# Nanobody design against a PIN domain nuclease

The target is a PIN domain nuclease from Candidatus Paceibacterota.

Target sequence: MKSYLLDTHAFLWWATNDDRMNVKTRRLLIDGQNVIYLSLCSAWEISLKQEKLKDFVVGISIKKLFSESQFKILPIELNHIAGLNKLPKIHKDPFDRLLASQAMSEELVLITNDKKLAEYPIETIIC

Starting nanobody, numbered sequentially along the chain: DVQLVESGGGLVQPGGSLRLSCAASGDISKFYLLGWYRQAPGKQRELVATILSIGITEYADSVKGRFTISRDNAKNTVYLQMNSLRPEDTAVYYCNAKKLIGWDSHIDYWGQGTLVTVSS

Co-folded model of the target and the binder:
């Protein structure tokens, strides 16, 4: 059994049923044998986007979006933050770097559409 | 492009029920967010109910427990079941659909509206 971490973009593609997510990844996410995590890092990133893009997911709170998604919530721990120092300097995006550190620290497979995240010392699936 | 046509409005007494329908000319499974809005005379248009592609719903506080949004992708139709209607629910009801054009941007589609009047 593998455990997985959604990046923010992958979660939003899932939540909006976006056709850009490939069928294999979508099936992986509904397979009850897989453990799928959704990070509070993504909740923070989405919250910032809602402040700038008020109509994107109008009427649905971040809390409800996360609680009803049926994914496991991954909190942010100090070792995830400290782990940023162990990452090569590939990205400048702080959210992507924290997700990569969480995946490394928790030994999770990161689900992402960003091929640069595959350059970190972590296992990735391109969605 | 996609056309949205609402139906099911009318005159109803307080405590009554109506079911609104919004028929789309295209595939509603391509919209990430579907919703119902309403606008009473002299008021701003307000959100009544929304439904996300994955089935998560949300309602305005004033209608919680009385209204239910649903969708039928096979019929390309969105519904609003309105129960225990009150005079305050009198408004033109509009269907809205949002289609993604980027991961953080969208296009809105609106229907022309259907009038609901709740009166003795």
């Amino acid at each position: 059994m593998k455990s997985y971490l959604l990046d923010t973009h992958a979660f939003l593609w899932w939540a909006t049923n976006d056709d850009r997510m490939n069928v294999k990844t979508r099936r992986l996410l509904i397979d009850g044998q897989n453990v799928i995590y959704l990070s509070l890092c993504s909740a923070w990133e989405i919250s910032l986007k809602q402040e700038k893009l008020k109509d994107f997911v109008v009427g649905i709170s971040i809390k409800k979006l996360f609680s009803e998604s049926q994914f496991k919530i991954l909190p942010i721990e100090l070792n995830h933050i400290a782990g940023l120092n162990k990452l090569p300097k590939i990205h400048k995006d702080p959210f992507d770097r924290l997700l990569a550190s969480q995946a490394m620290s928790e030994e999770l497979v990161l689900i992402t559409n960003d091929k640069k995240l595959a350059e970190y010392p972590i296992e990735t699936i391109i969605c | 492009d996609v056309q949205l046509v609402e139906s099911g409005g009318g005159l109803v007494q307080p405590g009554g029920s109506l079911r609104l329908s919004c028929a789309a000319s295209g595939d509603i499974s391509k919209f990430y967010l579907l919703g119902w809005y309403r606008q009473a005379p002299g008021k701003q248009r307000e959100l009544v109910a929304t439904i996300l592609s994955i089935g998560i719903t949300e309602y305005a506080d004033s209608v919680k427990g009385r209204f239910t949004i649903s969708r039928d992708n096979a019929k390309n139709t969105v519904y609003l079941q309105m129960n225990s209607l009150r005079p305050e629910d009198t408004a033109v009801y509009y269907c809205n659909a949002k289609k993604l054009i980027g991961w953080d941007s969208h296009i809105d589609y609106w229907g022309q509206g259907t009038l609901v009047t709740v009166s003795s």

Nothing here is measured: every structure and every effect on binding is a model's prediction.

## Round 1: H106R

The binder's His106, in CDR3, rests against target Asp55. Scored H106R. Predicted verdict: neutral.

Arg106 trades that contact for a hydrogen bond to the backbone of target Lys54, apparently an even exchange. The starting design remains the parent.

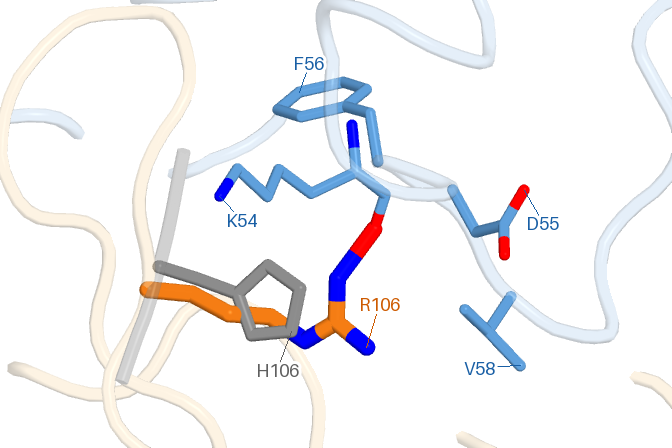
H106R near target Lys54 and Asp55, with the old side chain in gray, the new one in orange and target residues in blue. Throughout, dashed lines are the polar contacts of just the one model drawn; the discussion ignores those that don't recur across predictions.

## Round 2: L52N/L100Y

Binder Leu52 in CDR2 touches target Ala15 and Ile60, while Leu100 in CDR3 lies against target Asp18 and Phe56. What L52N/L100Y does to predicted binding is weaken it.

The variant has no reliable pose. Polar asparagine may suit the nonpolar patch poorly, or tyrosine may be too bulky. Neither substitution is kept.

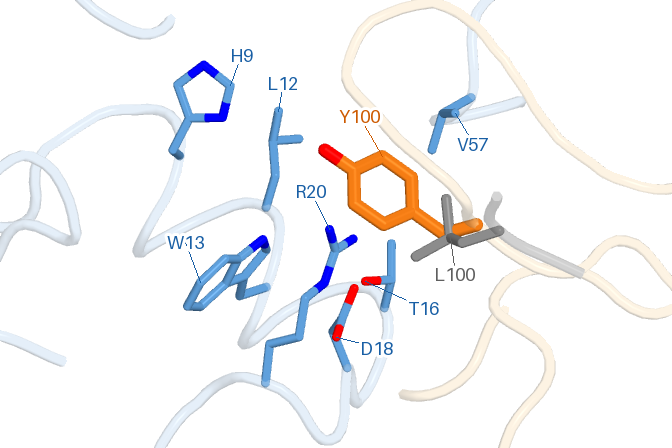
L100Y with target Trp13, Thr16, Asp18 and Arg20.

## Round 3: F31L/W103G

Binder Phe31 in CDR1 has no consistent target contact, and Trp103 in CDR3 leans on target His9 and Leu12. In our computational screen, F31L/W103G is predicted to strengthen binding.

Leu31 also lacks a steady partner, while the Gly103 backbone hydrogen-bonds to target Arg20. Glycine may let the loop settle differently, though the gain cannot be assigned to either substitution. This variant becomes the parent.

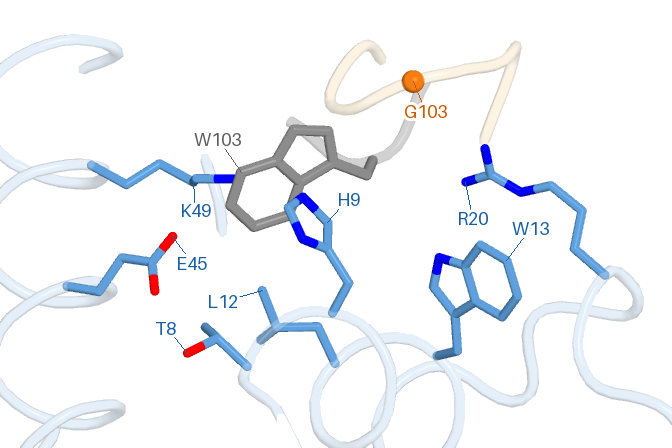
W103G with target His9, Leu12 and Arg20.

## Round 4: Y32E/I56P

Binder Tyr32 in CDR1 touches target Thr16 and hydrogen-bonds to the backbone of target Phe56. Ile56 in CDR2 sits against the target's helical Leu65 and Glu68. Y32E/I56P, compared with the parent, is predicted to reduce affinity sharply.

No dependable pose emerges. Glutamate puts a charge where a ring was, and proline restricts the backbone, so either could be responsible. The parent stays.

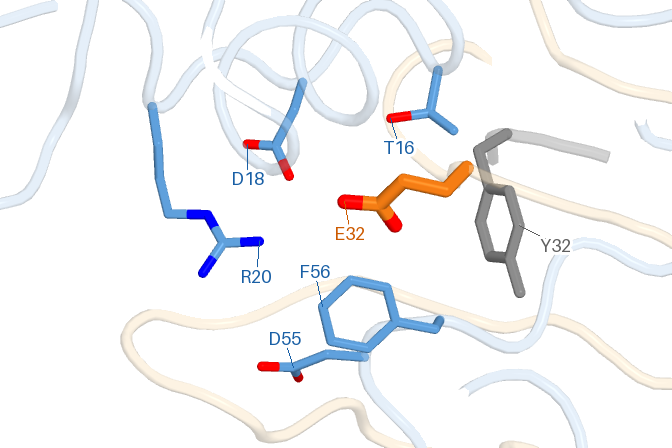
Y32E with target Thr16, Asp18 and Phe56.

## Round 5: I56P

Binder Ile56, which contacts target Leu65 and Glu68, now changes alone. Scored I56P. Predicted verdict: gain.

Pro56 keeps both partners. Binder Lys30 now meets target Asp19, and the backbones of binder Leu31 and Thr57 hydrogen-bond to target Asn17 and Glu68, respectively. The bond from binder Gly103 to target Arg20 is lost. Proline may hold CDR2 in a favorable shape while still offering nonpolar surface to the helix. I56P joins the parent, and the result points to Y32E as the liability in round 4.

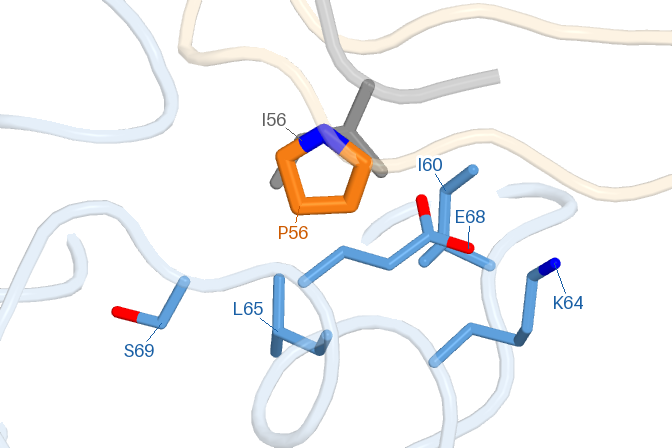
I56P with target Lys64, Leu65 and Glu68.

## Round 6: Y32K/S53L

Binder Tyr32 rests on target Thr16, and Ser53 in CDR2 only grazes target Ala15 and Asn17. The modelled effect of Y32K/S53L on binding is to weaken it greatly.

The variant cannot be placed with confidence. Flexible, charged lysine may be a poor replacement for a flat ring, and leucine may crowd the serine's site. Both are dropped.

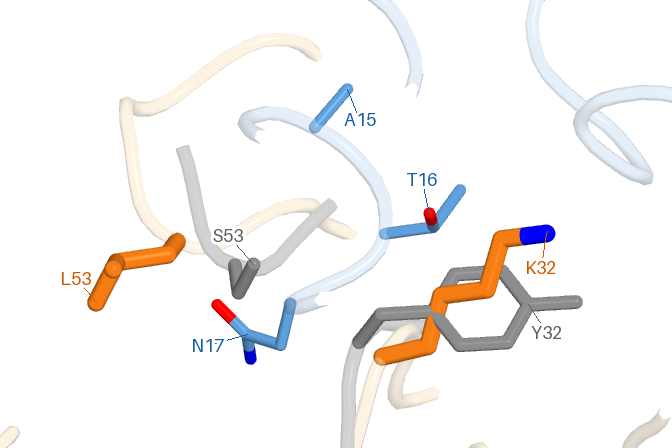
Y32K/S53L overlaid on the parent's pose, with target Ala15, Thr16 and Asn17.

## Round 7: Y32Q/T50V

Binder Tyr32 contacts target Thr16, while Thr50 in CDR2 hydrogen-bonds to the backbone of target Gly59. Our screen predicts that Y32Q/T50V weakens binding severely.

The pose is unresolved. Valine matches threonine's shape but lacks its hydrogen-bonding hydroxyl, and glutamine gives up the aromatic face. Either loss could matter. The parent is unchanged.

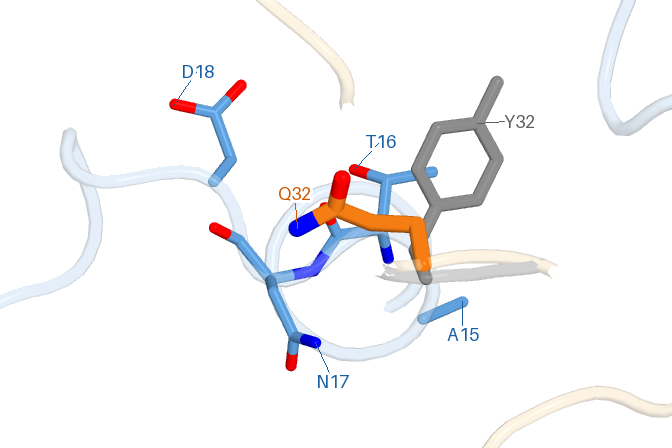
Y32Q overlaid on the parent's pose, with target Thr16 and Asn17.

## Round 8: S53T/E58D

Binder Ser53 brushes target Ala15 and Asn17. Glu58 in CDR2 lies along target Gly59 and Ile60 and hydrogen-bonds to both the backbone and side chain of target Ser61. Relative to the parent, S53T/E58D is predicted to reduce affinity greatly.

Thr53 gains a hydrogen bond to target Asn17. Asp58 keeps its contacts with target Ile60 and Ser61 but loses Gly59. These modest changes do not explain so large a drop, though the shorter aspartate may reach Ser61 only with strain. The pair is discarded.

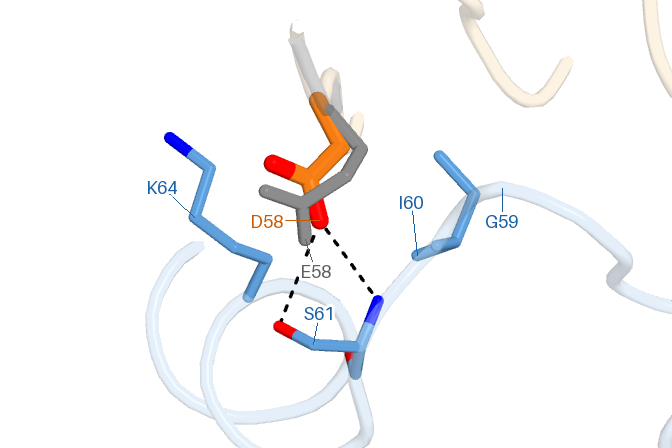
E58D with target Gly59, Ile60 and Ser61.

## Round 9: E58A

Binder Glu58 spans the target loop from Gly59 to Ser61. Scored E58A. Predicted verdict: large loss.

There is no trustworthy pose. Alanine lacks both the reach of glutamate and the carboxylate that accepts hydrogen bonds from target Ser61, which suggests that Glu58 is an anchor. The parent keeps it.

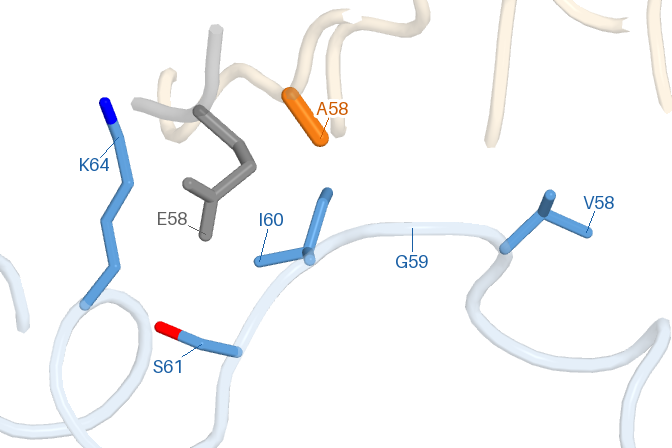
E58A with target Gly59, Ile60, Ser61 and Lys64.

## Round 10: T50A/T57F

In CDR2, binder Thr50 hydrogen-bonds to the backbone of target Gly59, and binder Thr57 bonds to target Glu68 through both backbone and side chain. What T50A/T57F is expected to do to binding is weaken it drastically.

No convincing complex results. Each substitution removes a hydroxyl that bonds to the target, and phenylalanine also adds bulk, so the likely costs cannot be separated. Both threonines stay.

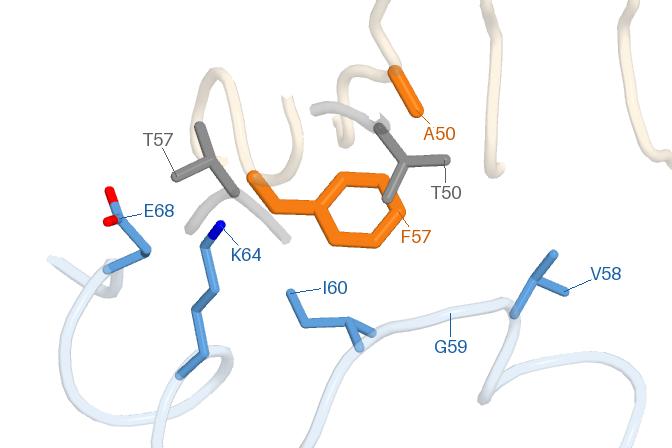
T50A/T57F with target Gly59, Ile60, Lys64 and Glu68.

## Round 11: Y32F/H106R

Binder Tyr32 sits against target Thr16, while binder His106 has no lasting contact in this parent. In the computational screen, Y32F/H106R is predicted to strengthen binding.

Phe32 touches target Thr16 and Asn17, and Arg106 hydrogen-bonds to the backbones of target Lys54 and Val57. Binder Leu52 picks up target Val58. Binder Asp104 leaves target Phe56 and comes close to the like charge of target Asp55.

Phenylalanine keeps the ring and sheds a hydroxyl that makes no bond to the target in this parent, while arginine's long side chain suits exposed backbone carbonyls. H106R alone is neutral in round 1, but on a different parent, so neither substitution earns sole credit. Both are carried forward.

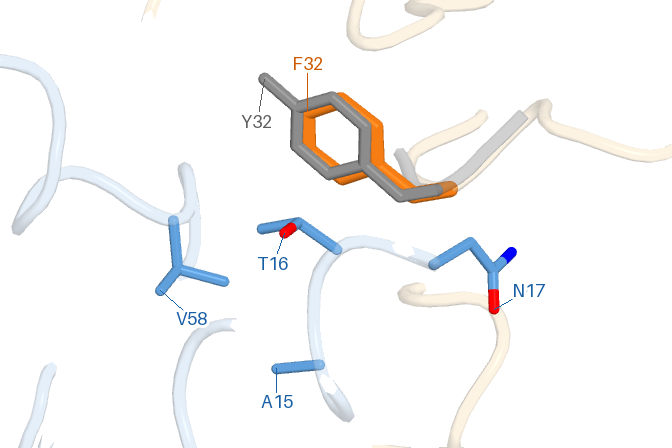
Y32F with target Thr16, Asn17 and Val58.

## Round 12: F32T

Binder Phe32 covers target Thr16 and Asn17. F32T, compared with the parent, is predicted to reduce affinity steeply.

The variant finds no reliable pose. Small, branched threonine probably cannot fill the space the ring occupies, and this single substitution ties the loss directly to position 32. Phe32 stays.

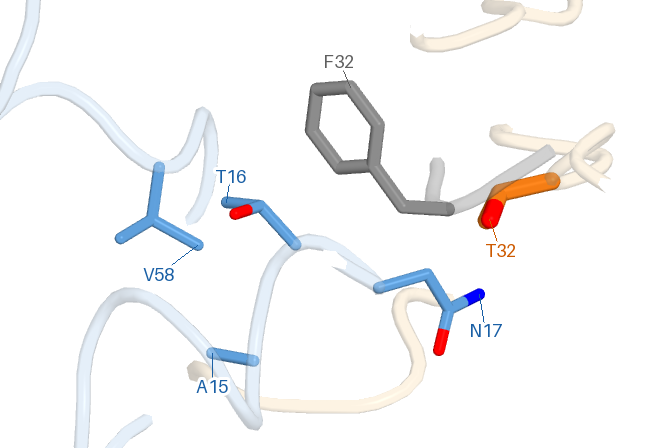
F32T overlaid on the parent's pose, with target Thr16 and Asn17.

## Round 13: F32D/G103L

Binder Phe32 contacts target Thr16 and Asn17, and binder Gly103 just skims target Asp18 and Arg20. Scored F32D/G103L. Predicted verdict: large loss.

The binding geometry is uncertain. Losing the ring could be enough, as in round 12, and aspartate adds negative charge near an acidic target loop. The effect of Leu103 is unknown. The parent stands.

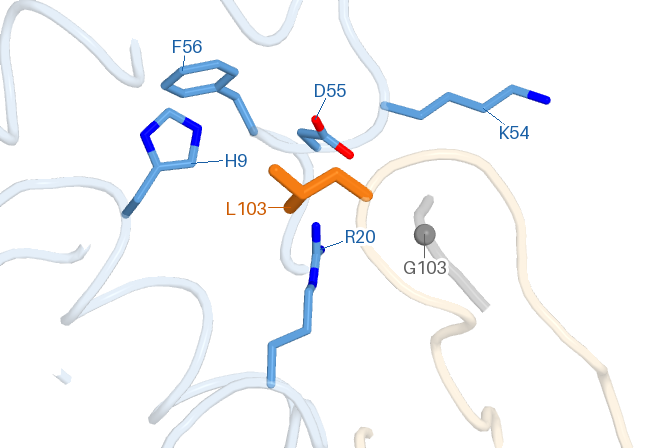
G103L overlaid on the parent's pose, with target Arg20, Asp55 and Phe56.

## Round 14: S53Q

Binder Ser53 now hydrogen-bonds to target Asn17. What S53Q does to predicted binding is leave it about as is.

Gln53 lies against target Asn17 and hydrogen-bonds to the backbone of target Trp14. The backbone of binder Ser29 gains a bond to Asn17, while binder Phe32 loses touch with that target residue. The site seems to accept a longer polar side chain, with gains and losses cancelling. The parent retains serine.

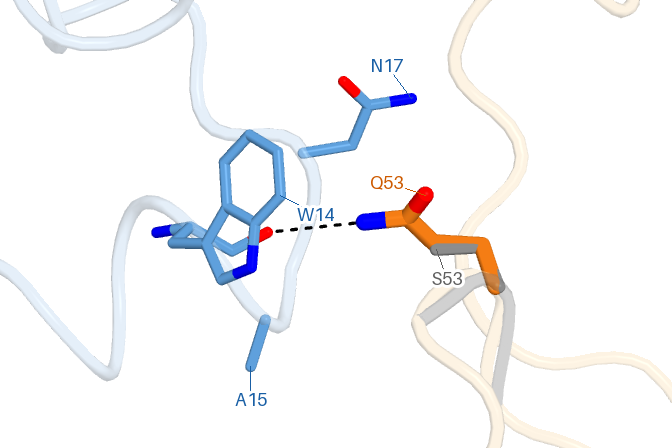
S53Q with target Trp14, Ala15 and Asn17.

## Round 15: E58A/D104Y

Binder Glu58 hydrogen-bonds to target Ser61. Asp104 in CDR3 touches target Lys54 and the similarly acidic Asp55. Our screen predicts that E58A/D104Y weakens binding greatly.

No credible pose results. Tyrosine would remove the possible charge repulsion, but E58A is costly by itself in round 9 and could mask any benefit. Neither substitution is kept.

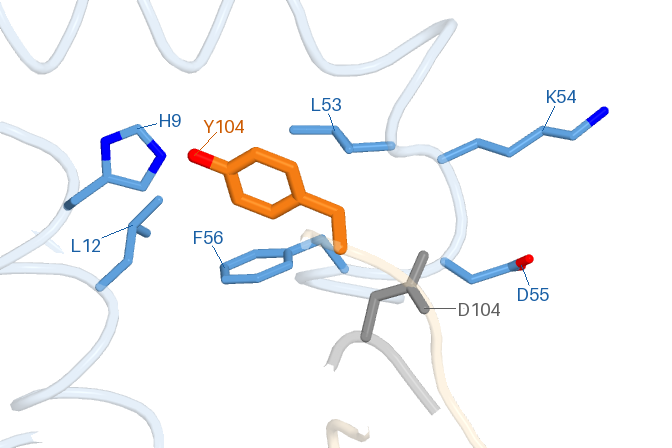
D104Y with target Lys54, Asp55 and Phe56.

## The resulting design

The best design comes from round 11 and carries F31L/Y32F/I56P/W103G/H106R. It is predicted to bind far better than the starting nanobody, with a confidently modelled interface.

Final sequence: DVQLVESGGGLVQPGGSLRLSCAASGDISKLFLLGWYRQAPGKQRELVATILSIGPTEYADSVKGRFTISRDNAKNTVYLQMNSLRPEDTAVYYCNAKKLIGGDSRIDYWGQGTLVTVSS

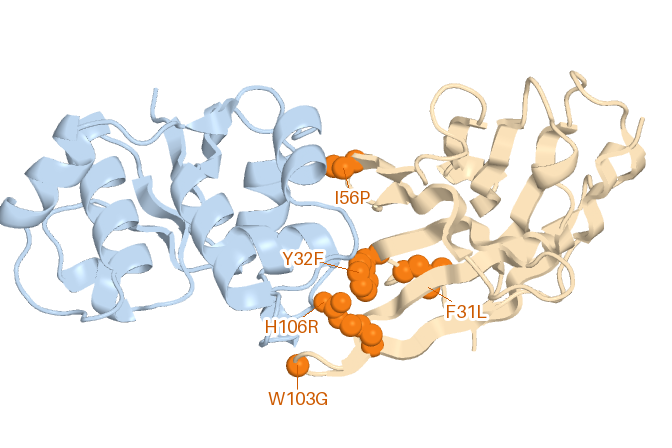
The whole final complex, with the target in pale blue, the binder in pale orange and side chains that differ from the start as orange spheres.

## What this target wants from a binder

The predictions favor an aromatic ring at binder position 32, against target Thr16 and Asn17. Phenylalanine and tyrosine both serve. Every nonaromatic replacement tried comes with a large loss, although only threonine is tested alone. Nearby, binder Lys30 forms a salt bridge with target Asp19.

In CDR2, they favor glutamate at 58 to bond with target Ser61, proline at 56 against target Leu65 and Glu68, and serine or glutamine at 53. Nonpolar binder Leu52 covers target Val58 and Ile60, and binder Ile54 covers target Trp14 and Ala15. Binder Thr50, Leu52, Thr57 and Leu100 look worth keeping, though that evidence comes only from paired substitutions.

In CDR3, the favored design has glycine at 103 and an arginine at 106 that reaches the target backbone, each introduced alongside another substitution. The clearest things to avoid, by these predictions, are removing the ring at binder position 32 and stripping the carboxylate from binder position 58.